User: The target is the Rieske iron-sulfur subunit of the Actinomycetes cytochrome bc1 complex: MAAAGVGVTACSGPDEHNPRLPDPNAQATIAKSAVPEGSGVIVGEFVVTQPEKGEFAAYSAACPHQGCNVTDVVGDTIQCACHGSQFAVADGSMTQGPATTGLTPATVTEDGDELQLTA

The starting antibody Fv is: VH: EVQLVESGGGVVQPGGSLRLSCVASGFTFSDSRMNWVRQAPGKGLEWVAFVSRKGSRKYYAESVRGRFTISRDDSKNTVFLQMDSLRPEDTAIYYCAKTDLLGGTDLHRELLAHWGQGTLVTVSS VL: QSALTQPASVSGSPGQSITISCTGTSSDPIRRYYVSWYRQHPGEAPKAIIFDDSKRLSGISNRFSGSKFGNTASLTISGLQAEDEADYYCAATKGPYTWLFGGGTKVTVL

Predicted starting complex, target first:
């Protein structure tokens, strides 16, 4: 069954379609005030969310589907424009494919009025 | 001093219902993140349910999803666990436990810092 | 069930050191999670003893130490004493809000 699309071709060249991997050396800084409550913001190789005031979660921006970083946070939804995957601000879980897993967690550390984000 | 006191346990037949309560003191309850964790006789700990500070986020173990409901009433400093359609495998001591965030900020860095003494639920015919 | 694997039991003589392992799976690795440890004496509620992989809670003896390397966390009890006889659980969150527990390790002091 040679899928006309990438399926069979992907089997012959699967490395070309591997998911984007998080950069293990990525770091970023953002002011706490720049992260909307109930929403989030993309900064560098990260998305940082604030589901409830004063509580933050960081994720790698690498979309687990393929080839892209997530591109936007709209309200309570993190979006990847490349193929339409979506993820919840609340917990990073996948809410709309084609991605089949949630976003990869990253670390947030408080430094005064700022957040330090690391892989 | 943080105190968590569970109540509402008892003996019930399969298919029955119980409502557990956990009354909290010694901290600002509206800032707390609360859990139920259970332990079947002679077995290990199993996380059951979570409710966020505002009550807007609730999570459940797959084993209880659709049968159990966690809720909170901040005016009474109380967390509840409504348990419906009870099964013999739900027999356990049910603990109320408070989640703390390390540094108060990172949702990925959590600790079950304070536990109550538990209330026994026995489901038997 | 448990996504974190612990030995069912570990024993040692008074004064010895013992180590309890806690290993994540390929689908639930603990490399990116923060591990906490809980001690439960018979008939009592669990009590947190270690958090943030290696930090002791207030009042916990420096005989207890935690570490994490790769997909395995470890709790070491040095200078083993009779009161260390208890069940020990590792735990981590899988993303925010939800918890994974190890199956527990019974420590016996010989």
């Amino acid at each position: 069954m040679a899928a006309a699309g990438v399926g069979v071709t992907a089997c012959s060249g699967p490395d070309e379609h591997n998911p984007r991997l998080p950069d293990p050396n990525a770091q970023a800084t953002i002011a706490k005030s720049a992260v909307p409550e109930g929403s989030g913001v993309i900064v560098g190789e990260f998305v940082v969310t604030q589901p409830e005031k004063g509580e933050f979660a960081a994720y790698s921006a690498a979309c687990p589907h393929q080839g892209c970083n997530v591109t936007d946070v709209v309200g309570d939804t993190i979006q990847c424009a490349c193929h339409g995957s979506q993820f919840a601000v609340a917990d990073g879980s996948m809410t709309q494919g084609p991605a089949t897993t949630g976003l990869t967690p990253a670390t947030v550390t408080e430094d005064g009025d700022e957040l330090q984000l690391t892989a | 001093e943080v105190q968590l006191v569970e109540s509402g346990g008892g003996v019930v037949q399969p298919g029955g219902s119980l409502r557990l309560s956990c009354v909290a003191s010694g901290f600002t309850f509206s800032d707390s993140r609360m859990n139920w964790v259970r332990q079947a006789p002679g077995k290990g700990l199993e996380w059951v349910a979570f409710v966020s500070r505002k009550g807007s986020r609730k999570y459940y173990a797959e084993s209880v999803r659709g049968r159990f409901t966690i809720s909170r009433d901040d005016s009474k400093n109380t967390v509840f666990l409504q348990m419906d359609s009870l099964r013999p495998e739900d027999t356990a001591i049910y603990y109320c436990a408070k989640t703390d965030l390390l540094g108060g900020t990172d949702l990925h860095r959590e600790l079950l810092a304070h536990w109550g003494q538990g209330t026994l639920v026995t489901v038997s015919s | 069930q448990s996504a974190l694997t612990q030995p069912a039991s570990v024993s040692g003589s008074p004064g010895q050191s013992i180590t309890i392992s806690c290993t994540g799976t390929s689908s639930d690795p603990i490399r990116r999670y923060y591990v906490s440890w809980y001690r439960q004496h018979p008939g009592e509620a669990p009590k947190a003893i270690i958090f943030d992989d290696s930090k002791r809670l207030s009042g916990i003896s420096n005989r207890f130490s935690g570490s994490k390397f790769g997909n395995t966390a470890s709790l070491t009890i040095s200078g083993l004493q009779a009161e260390d006889e208890a069940d020990y659980y590792c735990a981590a969150t899988k993303g925010p809000y939800t918890w994974l527990f190890g199956g527990g390790t019974k420590v016996t002091v010989l």

How does it sit?

Reply: With each chain numbered sequentially, heavy Arg33, Arg53 and Lys54 form salt bridges with an acidic patch comprising target Glu37, Glu52 and Glu55. In CDR-H3, heavy Thr105 and Leu107 pair backbone to backbone with a target strand at Phe56. Heavy Tyr59 and light Pro96 and Tyr97 gather around target Asp91. All structures and binding effects here are computed and would need experiments to confirm them.

User: What happens with heavy R57F and L101P plus light Y33N and L57P?

Reply: Computed binding stays level, so the starting design remains the template. Heavy Phe57 trades a hydrogen bond to the target Pro51 backbone for packing against Glu52, while heavy Pro101 loses contact with target Glu55. CDR-H2 gains backbone hydrogen bonds but loses two salt bridges, so the changes may cancel.

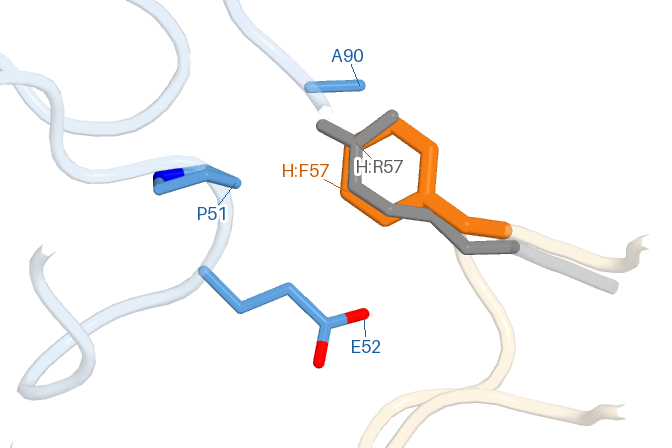
Heavy R57F, old side chain gray and new orange, with target Pro51, Glu52 and Ala90 in blue. In every panel, a dashed line is a polar contact in that particular model; some don't hold up in repeat predictions, and the text doesn't count them.

User: And heavy E110Q?

Reply: This mutant is predicted to bind better and becomes the template. Neither side chain steadily touches the target, so direct contacts don't explain it. Removing a negative charge may suit this acidic surface.

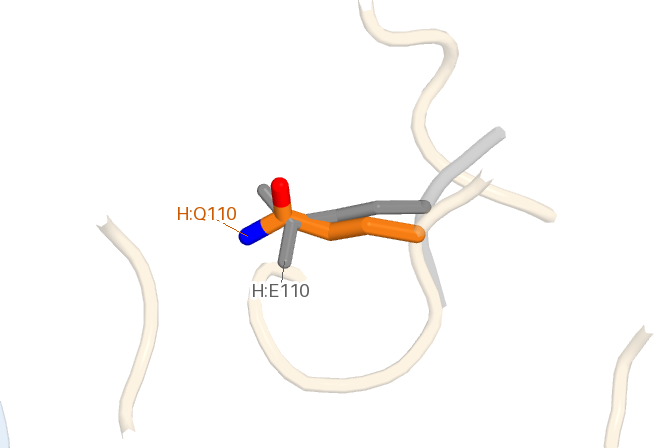
Heavy E110Q, with no target residue near enough to draw.

User: What about heavy G103L, G104Q, T105G and L107E?

Reply: Computed binding drops sharply, and no reliable pose emerges. In the template, heavy Leu107 nestles against target Pro51, Glu55, Phe56 and Ala57. A carboxylate probably fits poorly there, though any of the four mutations could contribute.

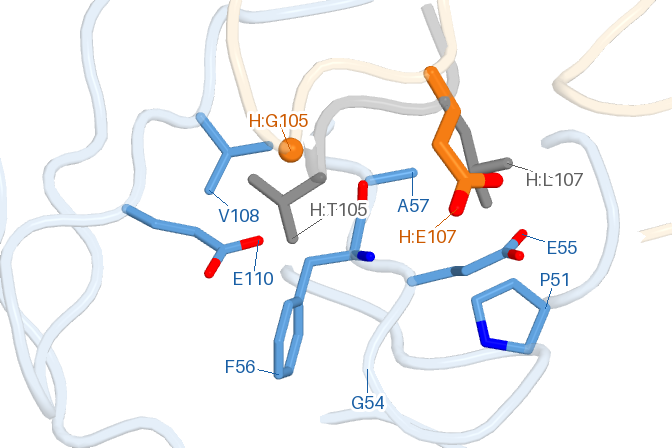
Heavy L107E and T105G with target Pro51, Glu55, Phe56 and Ala57.

User: Heavy D106F?

Reply: The modelled interaction gets weaker. Aspartate hydrogen-bonds to the target Val108 backbone, whereas phenylalanine lies against target Val108, Thr109, Glu110 and Leu115. The wider packing apparently cannot repay the hydrogen bonds lost here and elsewhere.

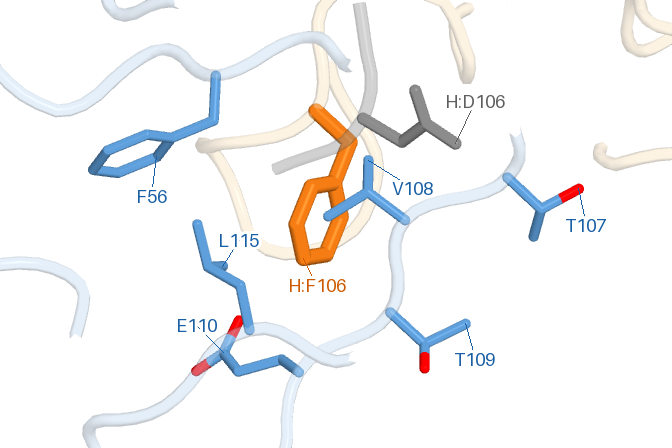
Heavy D106F with target Val108, Thr109, Glu110 and Leu115.

User: How does light Y34L fare?

Reply: It is predicted to bind about as well, and the template stays. The hydrogen bond to target Thr107 disappears, which suggests it is dispensable.

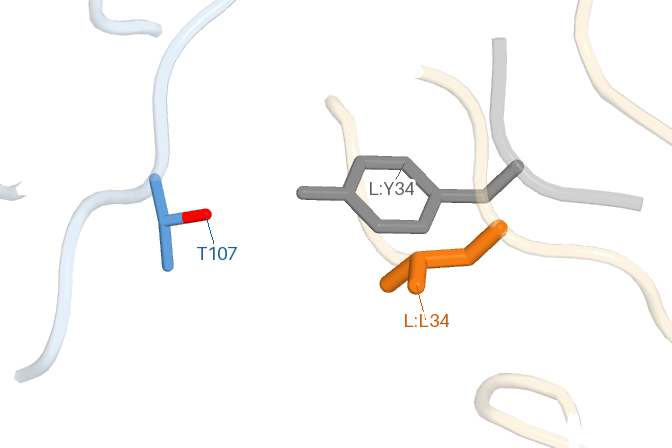
Light Y34L with target Thr107.

User: And heavy R53E?

Reply: Computed binding goes down. Arginine forms salt bridges with target Glu52 and Glu55 and a hydrogen bond to the Lys53 backbone. Glutamate instead puts a negative charge beside both acids, probably turning attraction into repulsion.

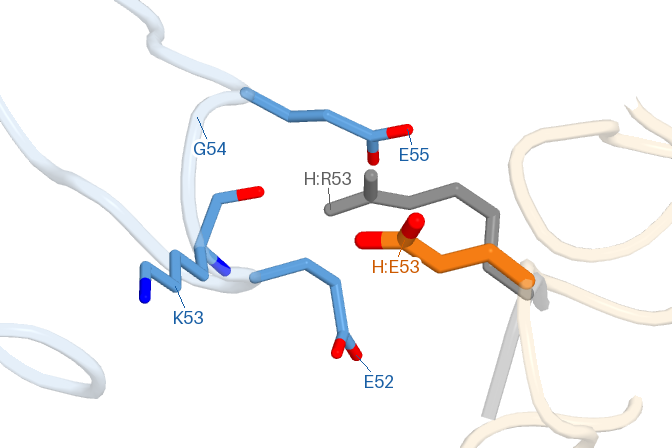
Heavy R53E with target Glu52, Lys53 and Glu55.

User: What does heavy G103K do?

Reply: The mutant is predicted to bind worse. Glycine and lysine both merely graze target Glu110, with no salt bridge forming, so the contacts leave the decline unexplained.

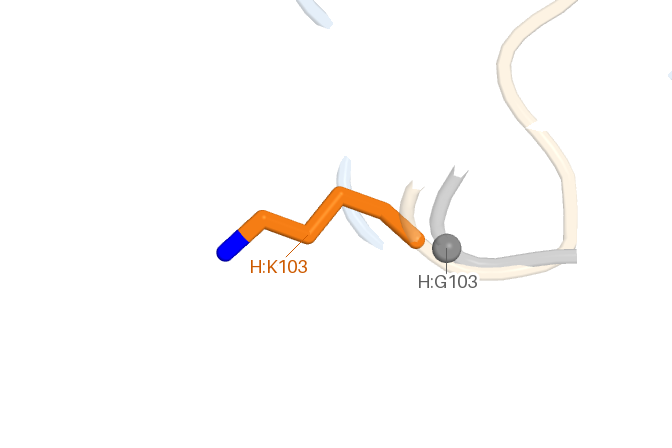
Heavy G103K, with no target residue within drawing range.

User: Heavy R57Y?

Reply: The modelled interaction gets stronger, and this becomes the template. Tyrosine keeps arginine's hydrogen bond to the target Pro51 backbone and its contact with Ala90, while adding packing against Pro51 and Glu52. Heavy Arg53, Lys54 and Ser56 gain backbone hydrogen bonds to target Glu52, so the ring may help seat CDR-H2 around that acid.

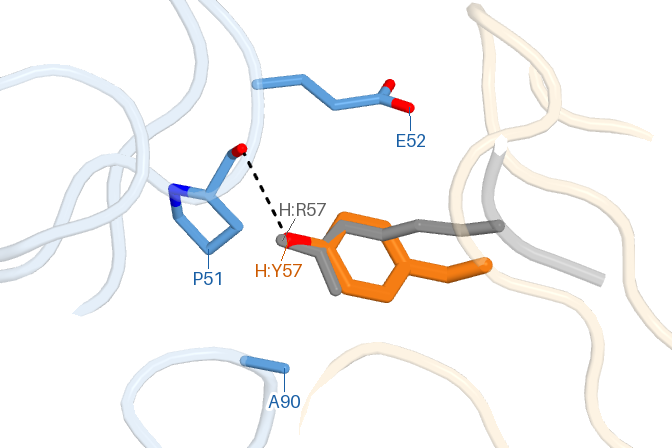
Heavy R57Y with target Pro51, Glu52 and Ala90.

User: What about heavy S52R, Y57R, L101P and T105S?

Reply: Computed binding falls steeply. Both new arginines form salt bridges with target Glu52, but heavy Arg53 loses hydrogen bonds to target Glu52 and Lys53, and heavy Pro101 gives up leucine's packing against target Glu55. Extra positive charge seems a poor substitute for that fit, though no single mutation can be blamed.

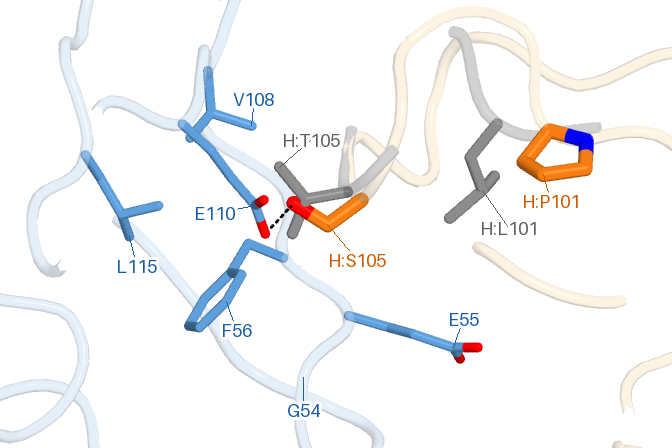
Heavy T105S and L101P with target Gly54, Glu55, Phe56 and Glu110.

User: And light R32Q?

Reply: The modelled interaction is essentially unchanged, so the template stands. Both side chains rest against target Thr104, a contact that appears not to need the charge.

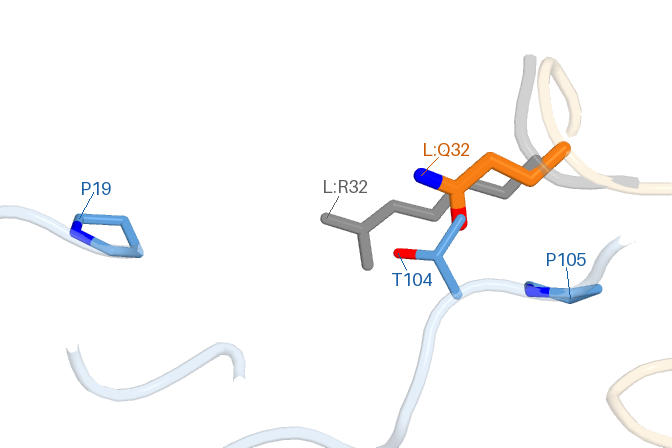
Light R32Q with target Pro19, Thr104 and Pro105.

User: How about heavy S52N and T105V with light R32G and Y33M?

Reply: Computed binding goes up, and all four enter the template. Heavy Asn52 keeps serine's hydrogen bond to target Glu52 and adds packing. Heavy Val105, with a methyl replacing threonine's hydroxyl, loses a hydrogen bond to target Gly54 but retains the backbone pairing and presses against target Phe56 and Glu110. Light Gly32 loses contact with target Thr104, and light Met33 makes no lasting contact. The heavy-chain packing may explain the gain, but no mutant isolates it.

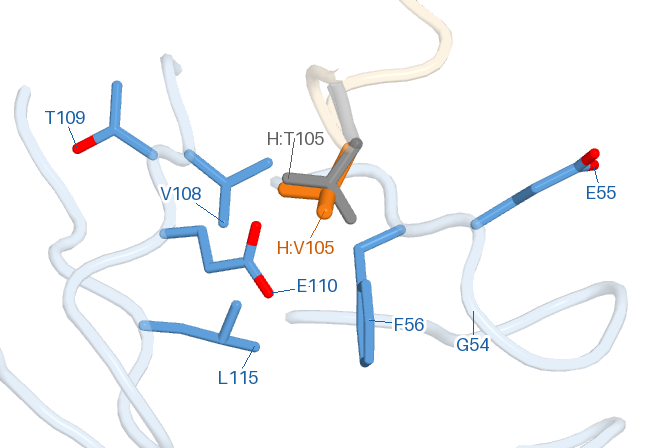
Heavy T105V with target Gly54, Phe56 and Glu110.

User: Heavy H108K?

Reply: This mutant is predicted to bind far worse. Histidine fits against target Ala57, Tyr59 and Pro105 and hydrogen-bonds to that tyrosine. Lysine keeps only the Pro105 contact and bonds to the target Ala106 backbone, while heavy Asp106 loses its hydrogen bond to target Val108. The site seems to prefer a compact polar ring to a flexible, charged chain.

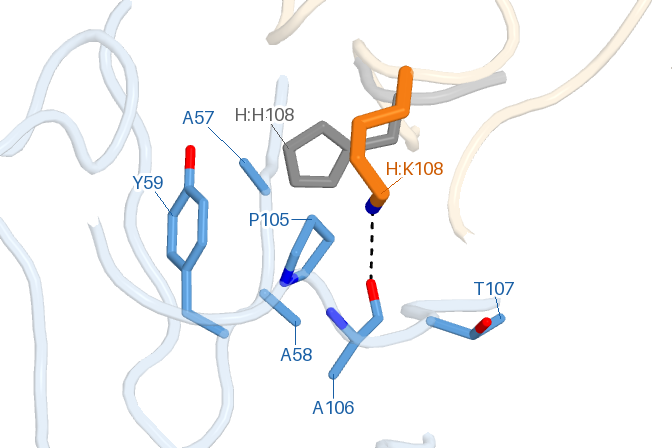
Heavy H108K with target Ala57, Tyr59, Pro105 and Ala106.

User: What happens with heavy R53S, Y57R, L101P and V105S?

Reply: The modelled interaction gets much weaker. Heavy Ser53 loses all of arginine's contacts, including the salt bridge to target Glu55. Heavy Arg57 gains a bridge to target Glu52, and heavy Ser105 adds hydrogen bonds, apparently without compensating. Losing heavy Arg53 is a plausible contributor, consistent with R53E.

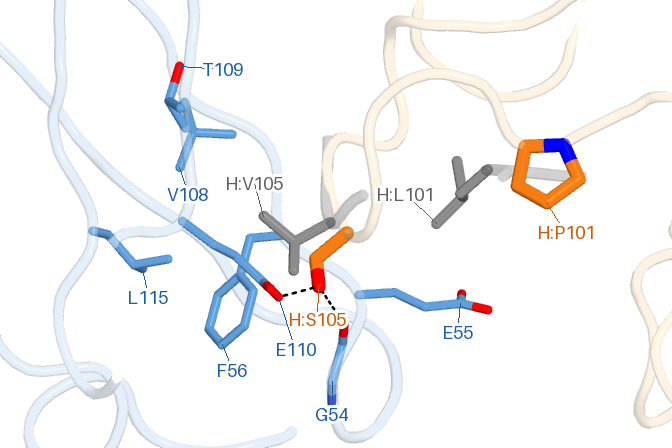
Heavy V105S and L101P with target Gly54, Glu55, Phe56 and Glu110.

User: And heavy R33I, Y57F, Y59W and V105I?

Reply: Computed binding goes far down. Heavy Ile33 cannot keep the salt bridge to target Glu55, and heavy Phe57 and Trp59 lose the tyrosines' hold on target Pro51, Ala90 and Asp91. Together, these losses probably outweigh heavy Ile105's added reach to target Val108 and Thr109.

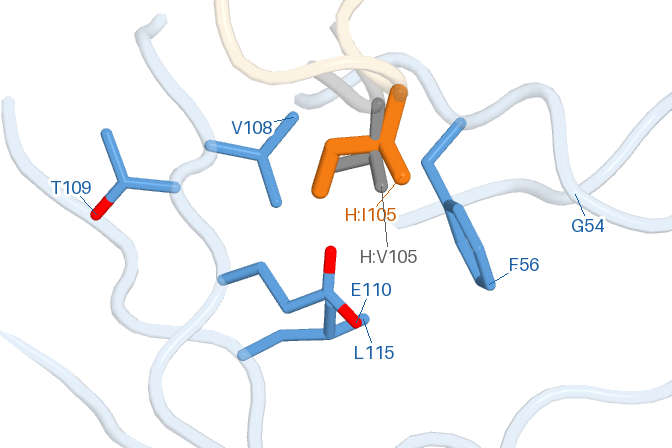
Heavy V105I with target Phe56, Val108, Thr109 and Glu110.

User: What about heavy R53Y, K54R and L107G with light P96L?

Reply: It is predicted to bind much worse. Heavy Arg54 preserves the salt bridge to target Glu37, and light Leu96 adds contact with target Ala57. However, heavy Tyr53 loses the bridge to target Glu55, and heavy Gly107 keeps the backbone pairing with none of leucine's packing. Both losses may matter.

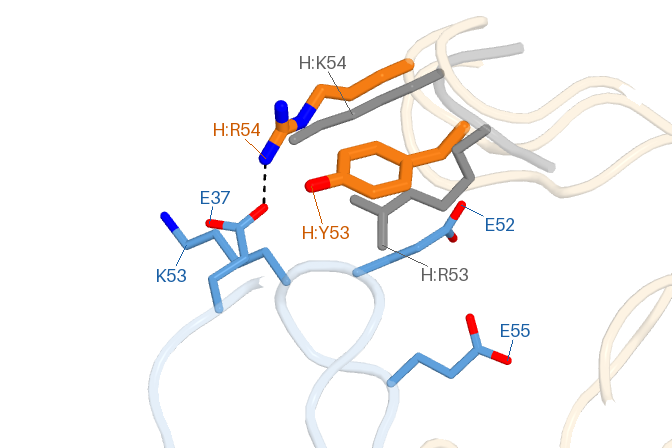
Heavy R53Y and K54R with target Glu37, Glu52, Lys53 and Glu55.

User: And heavy Y59W with light G32T, P96H and Y97L?

Reply: The modelled interaction weakens. Light His96 gains hydrogen bonds to target Tyr59 and the Ala90 backbone, light Thr32 meets target Pro105, and light Leu97 touches target Asp91 instead of Ala90. Heavy Trp59 loses tyrosine's hydrogen bond and packing with target Asp91, a possible cause that cannot be separated from the light-chain mutations.

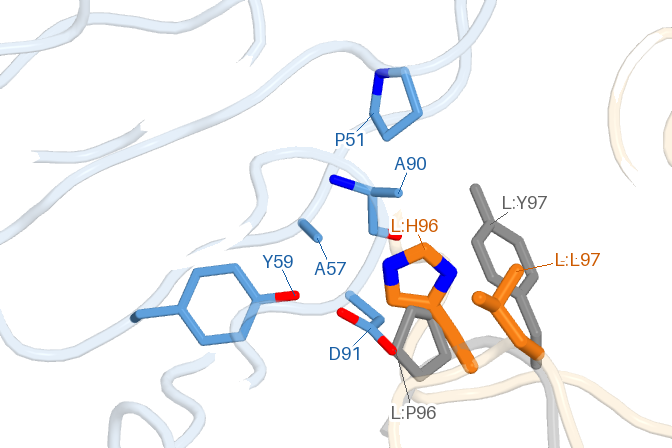
Light P96H and Y97L with target Tyr59, Ala90 and Asp91.

User: Which design comes out best?

Reply: The template carrying heavy S52N, R57Y, T105V and E110Q with light R32G and Y33M is predicted to bind far better than the start. Its sequence is: VH: EVQLVESGGGVVQPGGSLRLSCVASGFTFSDSRMNWVRQAPGKGLEWVAFVNRKGSYKYYAESVRGRFTISRDDSKNTVFLQMDSLRPEDTAIYYCAKTDLLGGVDLHRQLLAHWGQGTLVTVSS VL: QSALTQPASVSGSPGQSITISCTGTSSDPIRGMYVSWYRQHPGEAPKAIIFDDSKRLSGISNRFSGSKFGNTASLTISGLQAEDEADYYCAATKGPYTWLFGGGTKVTVL

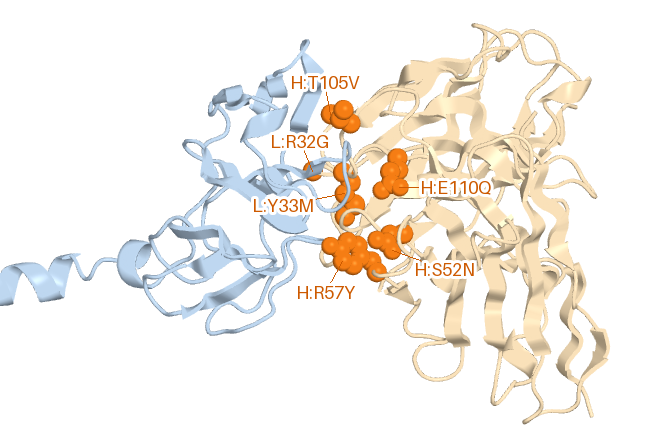
The final complex, target pale blue and binder pale orange, with side chains that differ from the start as orange spheres.

User: What does this target want from a binder?

Reply: The predictions favor positive side chains at heavy 33, 53 and 54, facing target Glu55 and Glu37, with the clearest evidence for Arg53. They also favor a small hydrogen-bonding residue at heavy 52, and tyrosines at heavy 57 and 59 against target Pro51, Ala90 and Asp91.

Along the target strands, they favor heavy Val105 and Leu107 for nonpolar packing alongside backbone pairing, Asp106 for its hydrogen bond, and His108 for its polar ring. Nearby, heavy Gly103 and a neutral Gln110 are preferred. Support for heavy 33, 52, 54, 59, 105 and 107 comes only from combined mutations, while light 32 and 34 tolerate the single changes tried.

The predictions argue against an acid at heavy 53, lysine at heavy 103 or 108, phenylalanine at heavy 106, and combinations that strip away heavy Leu107 or Tyr59.